The target is a deazaflavin-dependent oxidoreductase of the nitroreductase family, from Actinomycetes. The site on it is made mostly of loops, bordered by stretches of helix and strand.

Target sequence: MTQPDDYVPSLFPSVRDQVALYEATDGREGGTLEGRPVVILTHRGARSGKLRKTPVMRIELGPGYLVVASYGGAPNHPSWYHNLIANPLVLVRDGDTLRSMVAREAAGPEKAALWETADAAWPHFPEYRASTTREIPLLVLEPPG

The starting design was a helical minibinder of 90 residues: MSKRQMDALILQMMDISEALVEPEPIDGENLAEELRKMSKKDYKKYKKKMKKHVKKMNPDTAKNLIKKLKKSPDKDEQEIAEVLLEVLKA

The two are predicted to dock like this:
Amino acid sequence: MTQPDDYVPSLFPSVRDQVALYEATDGREGGTLEGRPVVILTHRGARSGKLRKTPVMRIELGPGYLVVASYGGAPNHPSWYHNLIANPLVLVRDGDTLRSMVAREAAGPEKAALWETADAAWPHFPEYRASTTREIPLLVLEPPG
Amino acid sequence: MSKRQMDALILQMMDISEALVEPEPIDGENLAEELRKMSKKDYKKYKKKMKKHVKKMNPDTAKNLIKKLKKSPDKDEQEIAEVLLEVLKA
Repeated sequence: MTQPDDYVPSLFPSVRDQVALYEATDGREGGTLEGRPVVILTHRGARSGKLRKTPVMRIELGPGYLVVASYGGAPNHPSWYHNLIANPLVLVRDGDTLRSMVAREAAGPEKAALWETADAAWPHFPEYRASTTREIPLLVLEPPG
Repeated sequence: MSKRQMDALILQMMDISEALVEPEPIDGENLAEELRKMSKKDYKKYKKKMKKHVKKMNPDTAKNLIKKLKKSPDKDEQEIAEVLLEVLKA
């Protein structure tokens, strides 16, 4: 099986190998971070346009997903956040399925409600919010159309 | 600092390093600031943890990463490169 010509794997084997293992096993291996299920985002670099693949926590939201740019409370937004804002068409690999989604950033009352969904899925998100002064973004991934 | 907080800074260093090599916009200033705030004990532990990730890289890739990072005119990117170089030298 070939990767897209413009795919850039992680420089770090721990990330690169998790992605490869997830894809090779339809998520049966490499499918967790801190014991929680993940999906693999395939996203385009905001400047380069090259494809990147990133495991993120799997949080279902209707026909799509909620993705939380918390990065464990790290002080800066993850690069995939900037990529999704610049290039909102993303592929989501969830086990053996691969679907195109469109990302949008939640704000205002919607964001407040979505934090309740996120906190129910992972109870450490309040700790992550307390660990940083940055406003942690929430993105909704929706089917196209 | 907690193990979780330190692991978050490790993940962010990995993310920023990749964005610098295949250049994307980065937010590096807050990571550099957090590393400067660490106690000597926490910083030593951070370098030890980061070394596990860097040591597993292909050695030529690791050297190329450092070379590219050292060429940056950005002060925070230069500081990040110095941390990675310290980690490689052990």

All structures and binding outcomes here were computed, not measured. In each round, a script made one or more substitutions in the current lead, the best design so far, and these were kept only if the variant ranked higher.

## Round 1: Glu29Lys

With Glu29Lys in helix 2, the binder was predicted to hold the target more tightly, and the variant became the current lead. Both side chains only grazed target Asn76, and binder Asp27 lost a hydrogen bond to target His82, so the contacts do not explain the gain.

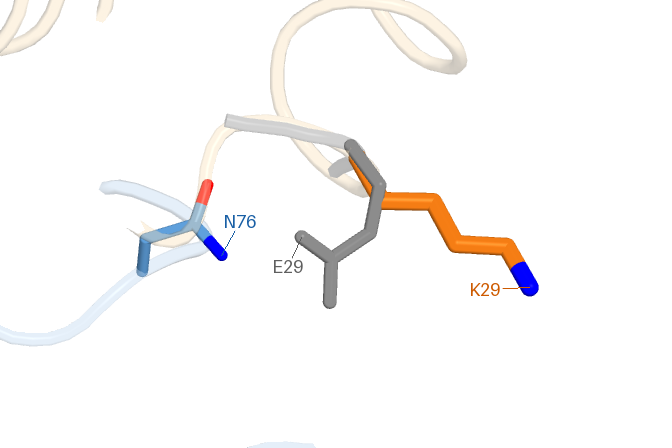
Glu29Lys beside target Asn76, with the old side chain in gray, the new one in orange and the target in blue. Here and below, any dashes link polar atoms that lie close in one sampled model; some don't hold up in repeat predictions, and the text doesn't count them.

## Round 2: Gln12Asn and Met14Ala

By the model's reckoning, these helix 1 substitutions made a weaker binder than the current lead. Asn12 kept the hydrogen bond to the backbone of target Asn76 but no longer reached Pro75. Ala14 still touched target Phe12, while binder Ser17 and Met50 lost contact with it. Either shortening may have loosened the packing.

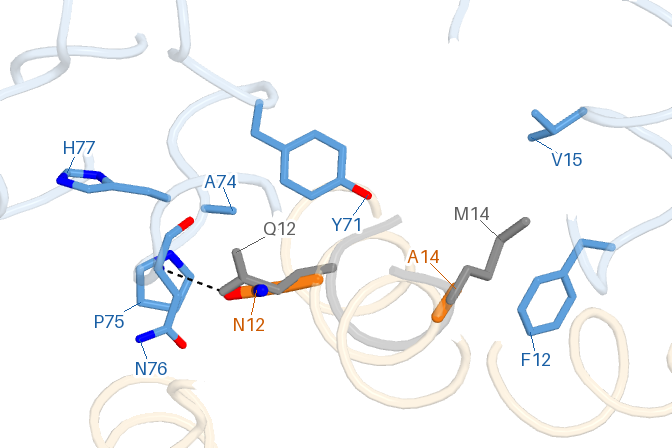
Gln12Asn and Met14Ala, with target Phe12, Pro75 and Asn76.

## Round 3: Glu18Asp, Gly28Ile and His53Glu

This variant was expected to bind less avidly than the current lead. In helix 1, the shorter Asp18 kept its hydrogen bonds but stopped packing against target Leu11. Loop residue Ile28 made no lasting contact, and Glu53 in helix 3 added a hydrogen bond to target Ser14. The binder shifted, and its Glu24 lost target Gly45 and Ala46, which may account for the decline.

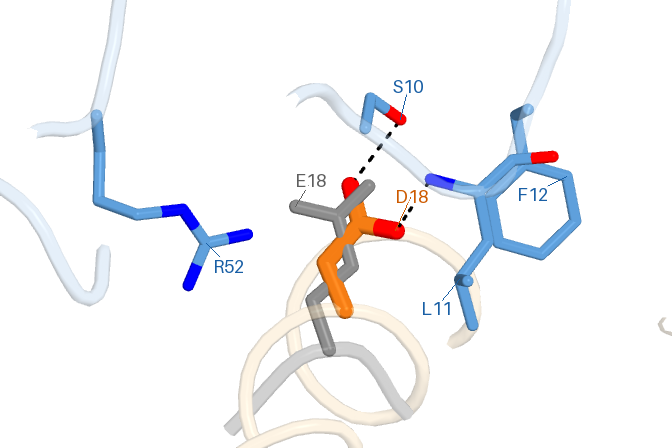
Glu18Asp, with target Ser10, Leu11 and Phe12.

## Round 4: Glu24Gln

Following Glu24Gln, in the loop after helix 1, the modelled complex was less stable. Glutamate had formed a salt bridge with target Arg52 and hydrogen bonds to the backbone of Ala46, Arg47 and Ser48, plus the Ser48 side chain. With glutamine these vanished and the binder sat differently. The two are nearly the same size, so this target loop probably favors a negative charge.

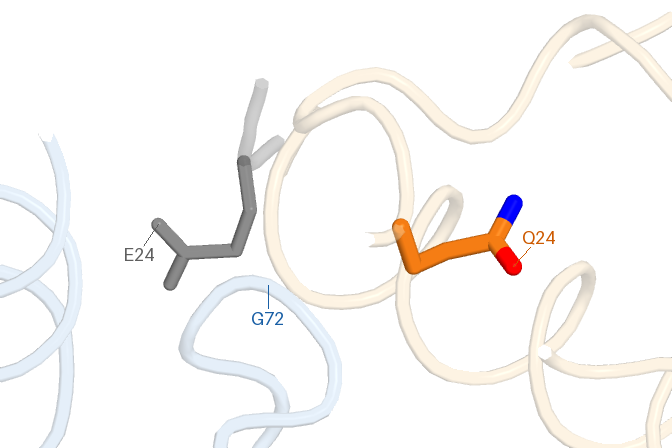
Glu24Gln near target Gly72, with the old binder laid onto the new pose.

## Round 5: Ala8Glu, Leu9Met and Gln12Leu

Once these helix 1 substitutions were made, predicted binding was far looser. The original residues had covered target Gly72 and Ala74 through Asn76. The binder now lay differently, with Glu8 just brushing target Pro75 and the other two disengaged. Crowding at position 8 and the lost Gln12 hydrogen bond are both plausible causes.

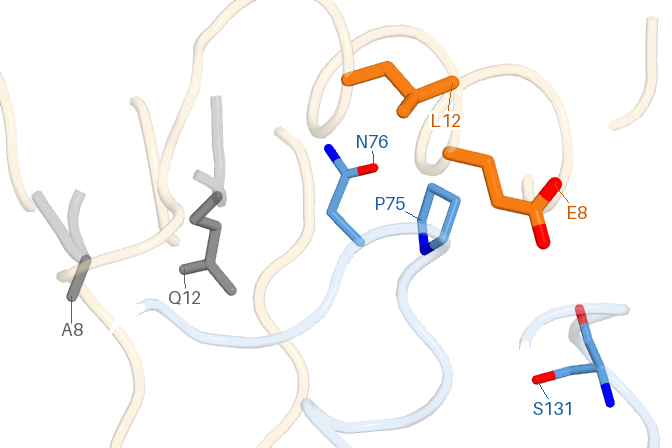
Gln12Leu and Ala8Glu near target Pro75 and Asn76, with the old binder laid onto the new pose.

## Round 6: Val54Asn

The model rated Val54Asn, in helix 3, a weaker binder than the current lead. Both residues merely skimmed target Phe12, so the contacts say little. A polar side chain may have disturbed the binder's own packing.

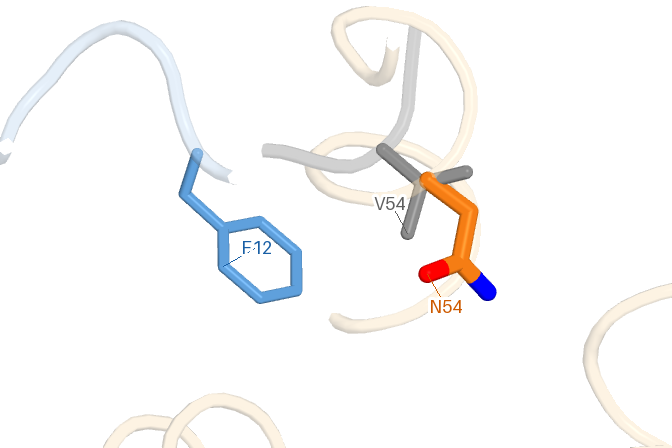
Val54Asn beside target Phe12.

## Round 7: Glu24Asp and Leu31Arg

This pair was predicted to bind far less avidly than the current lead, and the binder could not be placed reliably. Aspartate kept the charge but may have been too short to reach both target Arg52 and the neighboring loop backbone. Arg31 also put a charge in helix 2 where leucine had lain near target Pro75, so the blame cannot be divided.

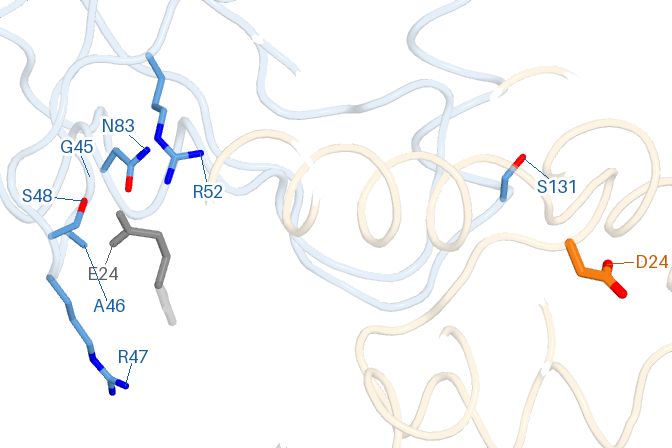
Glu24Asp laid onto the earlier pose, with target Ala46, Arg47, Ser48 and Arg52.

## Round 8: Met14Tyr, Glu22Tyr and Thr61Trp

After these aromatic substitutions, the computed complex was less stable. In helix 1, Tyr14 stayed on target Phe12, while Tyr22 exchanged a salt bridge with target Lys50 for hydrogen bonds to Lys50 and Arg52 and packing against Leu11. Trp61 in helix 4 lost threonine's contact with target Leu11, and binder Ser17 and Met50 left target Phe12. The added bulk may have spoiled the fit.

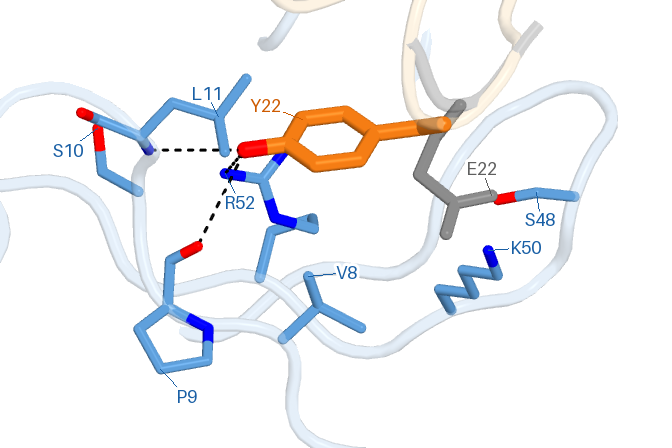
Glu22Tyr, with target Val8, Leu11, Lys50 and Arg52.

## Round 9: Gln12Asn and Asp15Glu

With this helix 1 pair in place, the binder was predicted to grip more loosely. Glu15 kept the hydrogen bonds to target Ser79 and added one to Tyr71. Asn12, however, left target Ala74, Pro75 and Asn76 for Tyr71. That loss may have outweighed the additions, though neither substitution was tested alone.

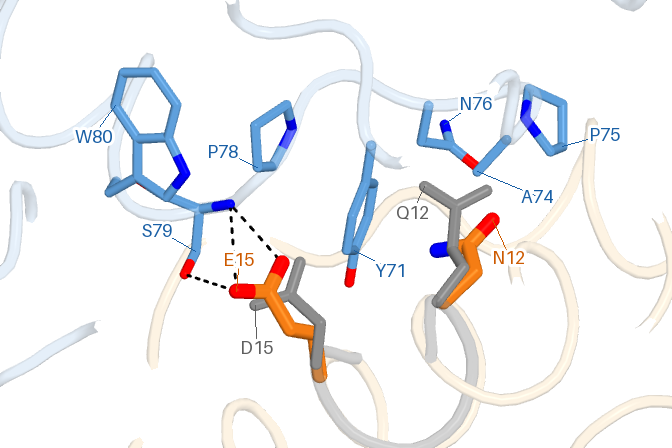
Asp15Glu and Gln12Asn, with target Tyr71, Asn76 and Ser79.

## Round 10: Asp27Thr and Leu65Phe

In the model's estimate, this variant was a far weaker binder than the current lead. It docked differently, and loop position 27 lost its backbone hydrogen bond to target Asn76. Leu65 in helix 4 had hardly reached target Leu11, and phenylalanine made no sustained contact. Either change could have acted by reshaping the binder.

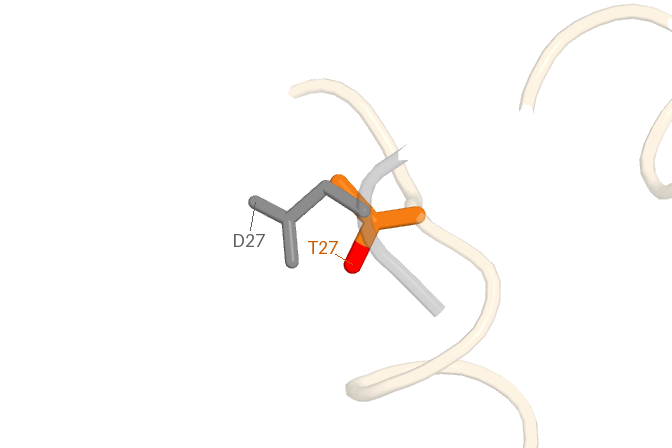
Asp27Thr, with the old binder laid onto the new pose and no target residue close enough to draw.

## Round 11: Met14Pro, Asp15Leu and Lys56Ile

This variant was expected to bind much less avidly than the current lead, and no dependable pose emerged. Proline probably disrupted helix 1 where methionine had met target Phe12. Leucine could not reproduce aspartate's hydrogen bonds to target Ser79, and helix 3 lost the lysine that had rested on target Pro13.

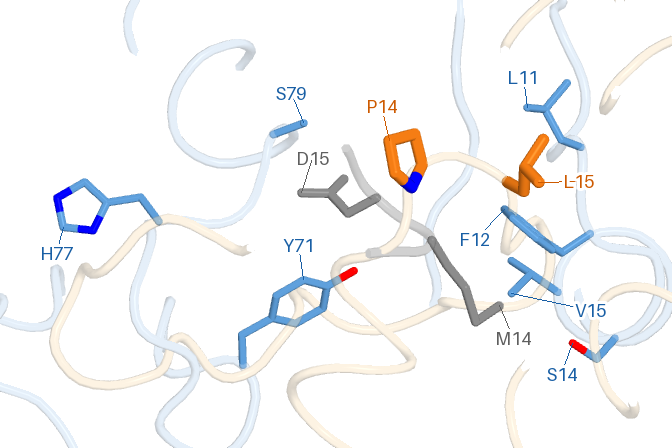
Asp15Leu and Met14Pro laid onto the earlier pose, with target Phe12, Tyr71 and Ser79.

## Round 12: Glu24Ile and Glu34Trp

Following these substitutions, the complex was predicted to be less stable. Trp34 in helix 2 lay against target Pro75, as glutamate had. Nonpolar Ile24 only grazed target Arg47, forfeiting the salt bridge and hydrogen bonds, which seems the likelier cause. New salt bridges elsewhere, including binder Glu18 to target Arg52, apparently did not compensate.

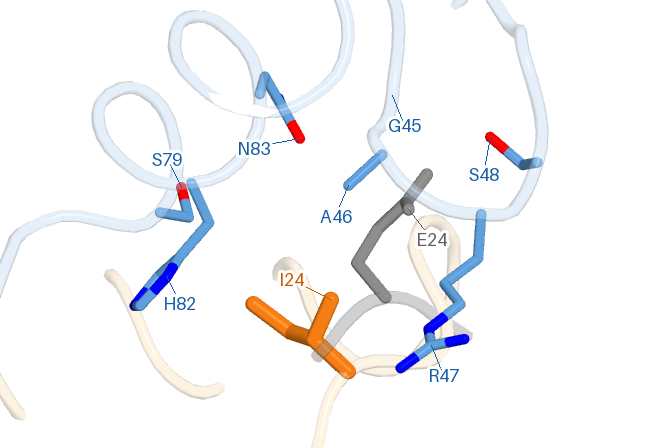
Glu24Ile, with target Gly45, Ala46, Arg47 and Ser48.

## Round 13: Gly28Ile and Asn30Gly

Once this pair was introduced, modelled binding was tighter, and both were carried forward. In helix 2, Asn30 had hydrogen-bonded to the backbone of target Pro75, whereas Gly30 used its own backbone to bond with target Asn76. Ile28 scarcely met the target, but binder Ile26 settled against target Ser79, and binder Glu22 gained a salt bridge with target Arg52. Moving the glycine may have let the loop seat better.

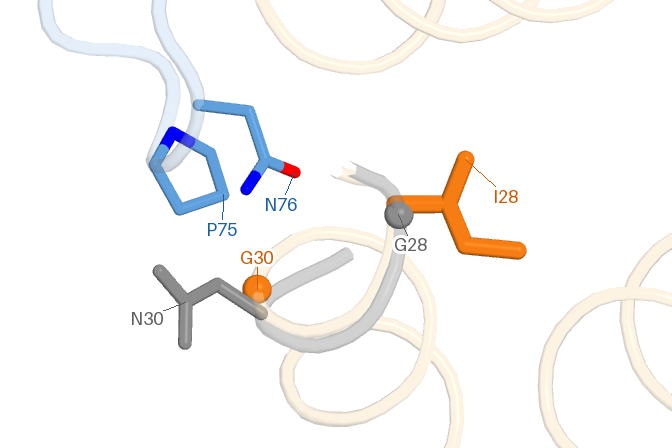
Asn30Gly and Gly28Ile, with target Pro75 and Asn76.

## Round 14: Ala8Glu, Ser17Asn and Glu34Tyr

By the model's reckoning, this was a much weaker binder than the current lead, with no trustworthy placement. The old residues had touched target Gly72, Phe12 and Pro75, respectively. Ala8Glu had now featured in two large declines, suggesting that helix 1 has little room there, though it was never isolated.

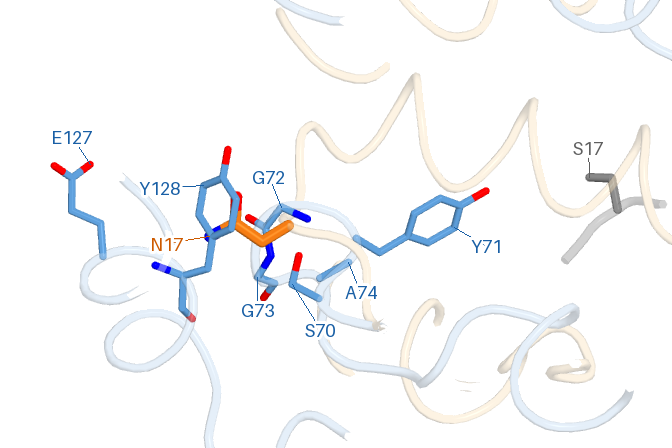
Ser17Asn laid onto the earlier pose, with target Tyr71, Gly72 and Tyr128.

## Round 15: Arg4Leu, Ile16Ser and Gly30Leu

This variant was predicted to bind far less avidly than the current lead, and its position on the target was uncertain. Arg4, early in helix 1, had leaned on target Tyr128 and hydrogen-bonded to target His124, a bond leucine's side chain cannot make. Ile16 had little target contact and may have supported the fold, while Leu30 may have hindered the backbone's approach to target Asn76.

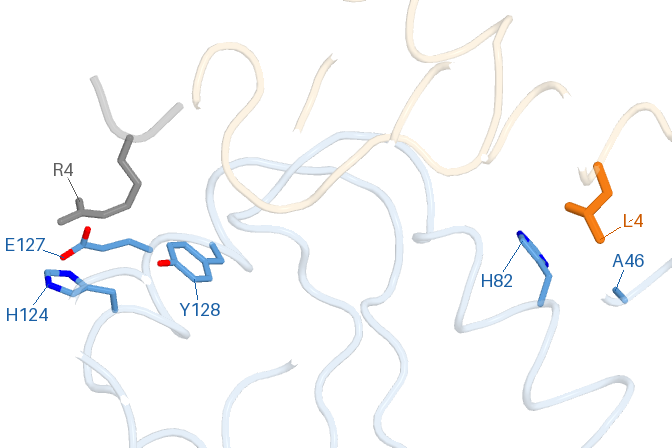
Arg4Leu laid onto the earlier pose, with target His124, Glu127 and Tyr128.

## Round 16: Gln12His

After Gln12His alone, the computed complex was far less stable. Histidine still hydrogen-bonded to target Asn76, but no longer to its backbone, and it lost target Ala74. Binder Asp27 also lost its bond to target Asn76, and binder Glu22 its salt bridge. A rigid ring probably could not match glutamine's flexible reach.

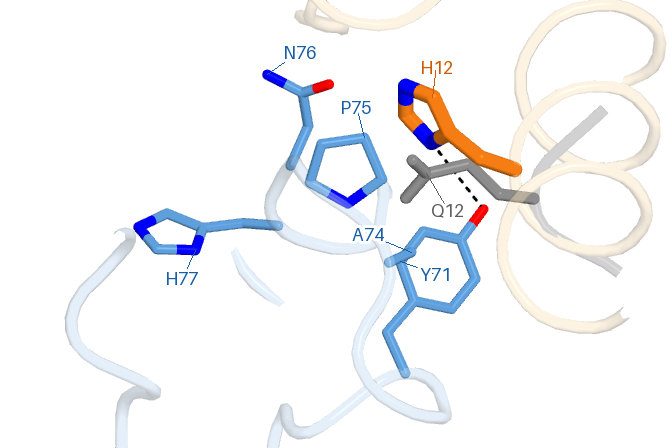
Gln12His, with target Tyr71, Ala74 and Asn76.

## Round 17: Ser17Ile, Glu18Gln and Pro23Asn

With these substitutions in helix 1 and the following loop, the binder was predicted to hold more tightly, and all three joined the current lead. Ile17 offered target Phe12 a larger nonpolar surface than serine had. Gln18 left that ring and traded a hydrogen bond with target Ser10 for one to the Pro9 backbone, keeping its bond to the backbone of target Leu11. Asn23 made a backbone hydrogen bond to target Arg47, where proline had only packed. Any of these may have helped.

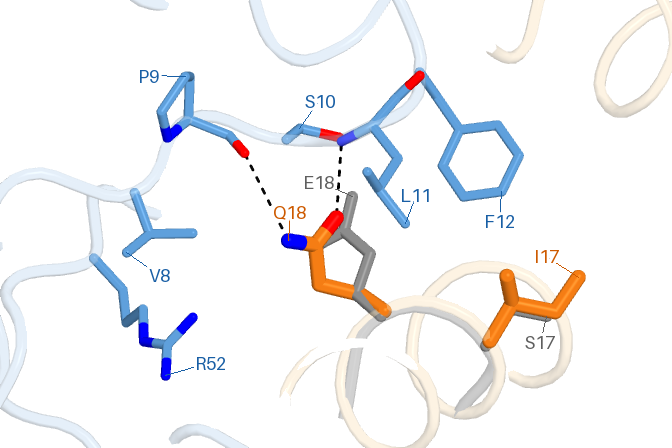
Glu18Gln and Ser17Ile, with target Pro9, Ser10, Leu11 and Phe12.

## Round 18: Arg4Phe, Glu22Lys and Glu24Arg

The model judged this variant a far weaker binder than the current lead. Phe4 kept its packing but lost the salt bridge to target Glu34 and the hydrogen bond to target His124. Lys22 drew away from target Val8 and Arg52. Arg24 gave up glutamate's bonds and brought a positive charge close to target Arg52, probably repelling it.

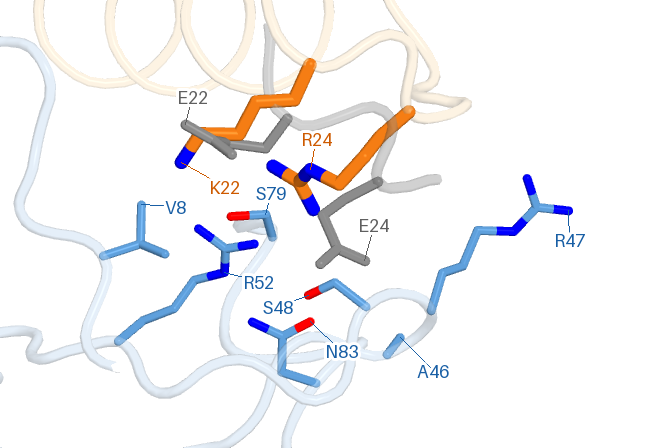
Glu24Arg and Glu22Lys, with target Val8, Arg47 and Arg52.

## Round 19: Leu9Phe and Asp15Ser

This helix 1 variant was expected to bind less avidly than the current lead. Phe9 extended its packing from target Pro75 to Ala74. Ser15 still hydrogen-bonded to target Ser79 but lost the packing there and the bond to its backbone. A small hydroxyl may be a poor stand-in for a carboxylate, though phenylalanine could share the blame.

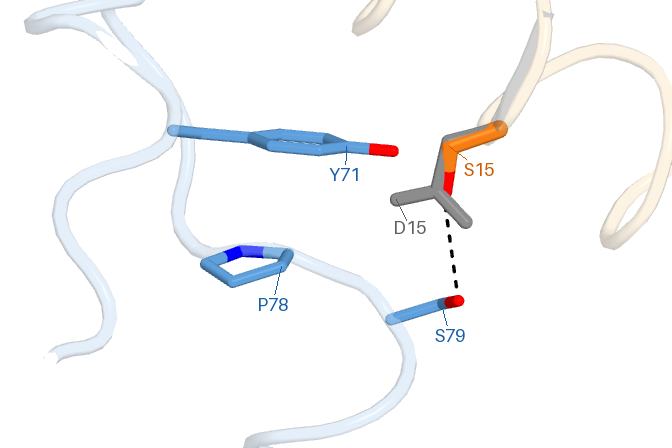
Asp15Ser, with target Tyr71, Pro78 and Ser79.

## The final design

The best design came from round 17 and carried Ser17Ile, Glu18Gln, Pro23Asn, Gly28Ile, Glu29Lys and Asn30Gly. It ranked far above the start, with a confidently predicted interface.

Final sequence: MSKRQMDALILQMMDIIQALVENEPIDIKGLAEELRKMSKKDYKKYKKKMKKHVKKMNPDTAKNLIKKLKKSPDKDEQEIAEVLLEVLKA

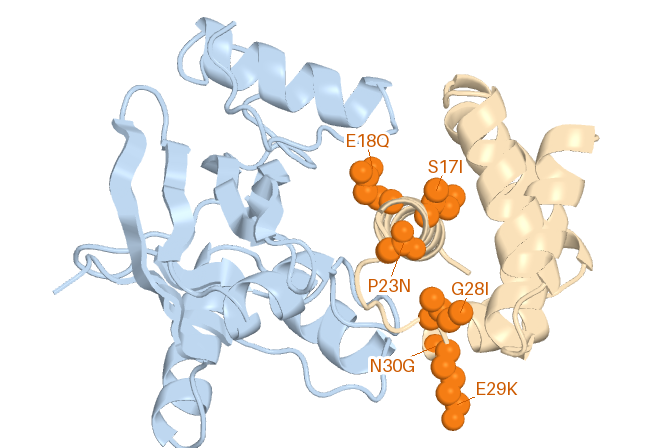
The final complex, with the target in pale blue, the binder in pale orange and side chains that differ from the start as orange spheres.

## What this target wants

The predictions favor polar side chains that reach the backbone of the target's loops. The clearest cases, each tested by a single substitution, are binder Glu24, which meets target Ala46 through Ser48 and pairs with Arg52, and binder Gln12, which bonds to target Asn76. Binder Asp15 at target Ser79 and binder Arg4 at target His124 and Glu34 also look worth keeping, though they were only changed alongside other residues.

Around these anchors, the favored design covers target Phe12 with binder Met14, Ile17, His53 and Met57, and offers binder Gln18 to the backbone of target Pro9 and Leu11. It keeps small residues where the chains come close: alanine at binder position 8 beside target Gly72, and glycine at 30 beside target Asn76.

The predictions argue against neutralizing or reversing the charge at binder position 24, shortening or stiffening the side chain at 12, and swapping Val54 for polar asparagine. With less certainty, they also disfavor glutamate at 8 and proline within helix 1. Extra contacts alone were a poor guide, since several variants gained them and still ranked lower.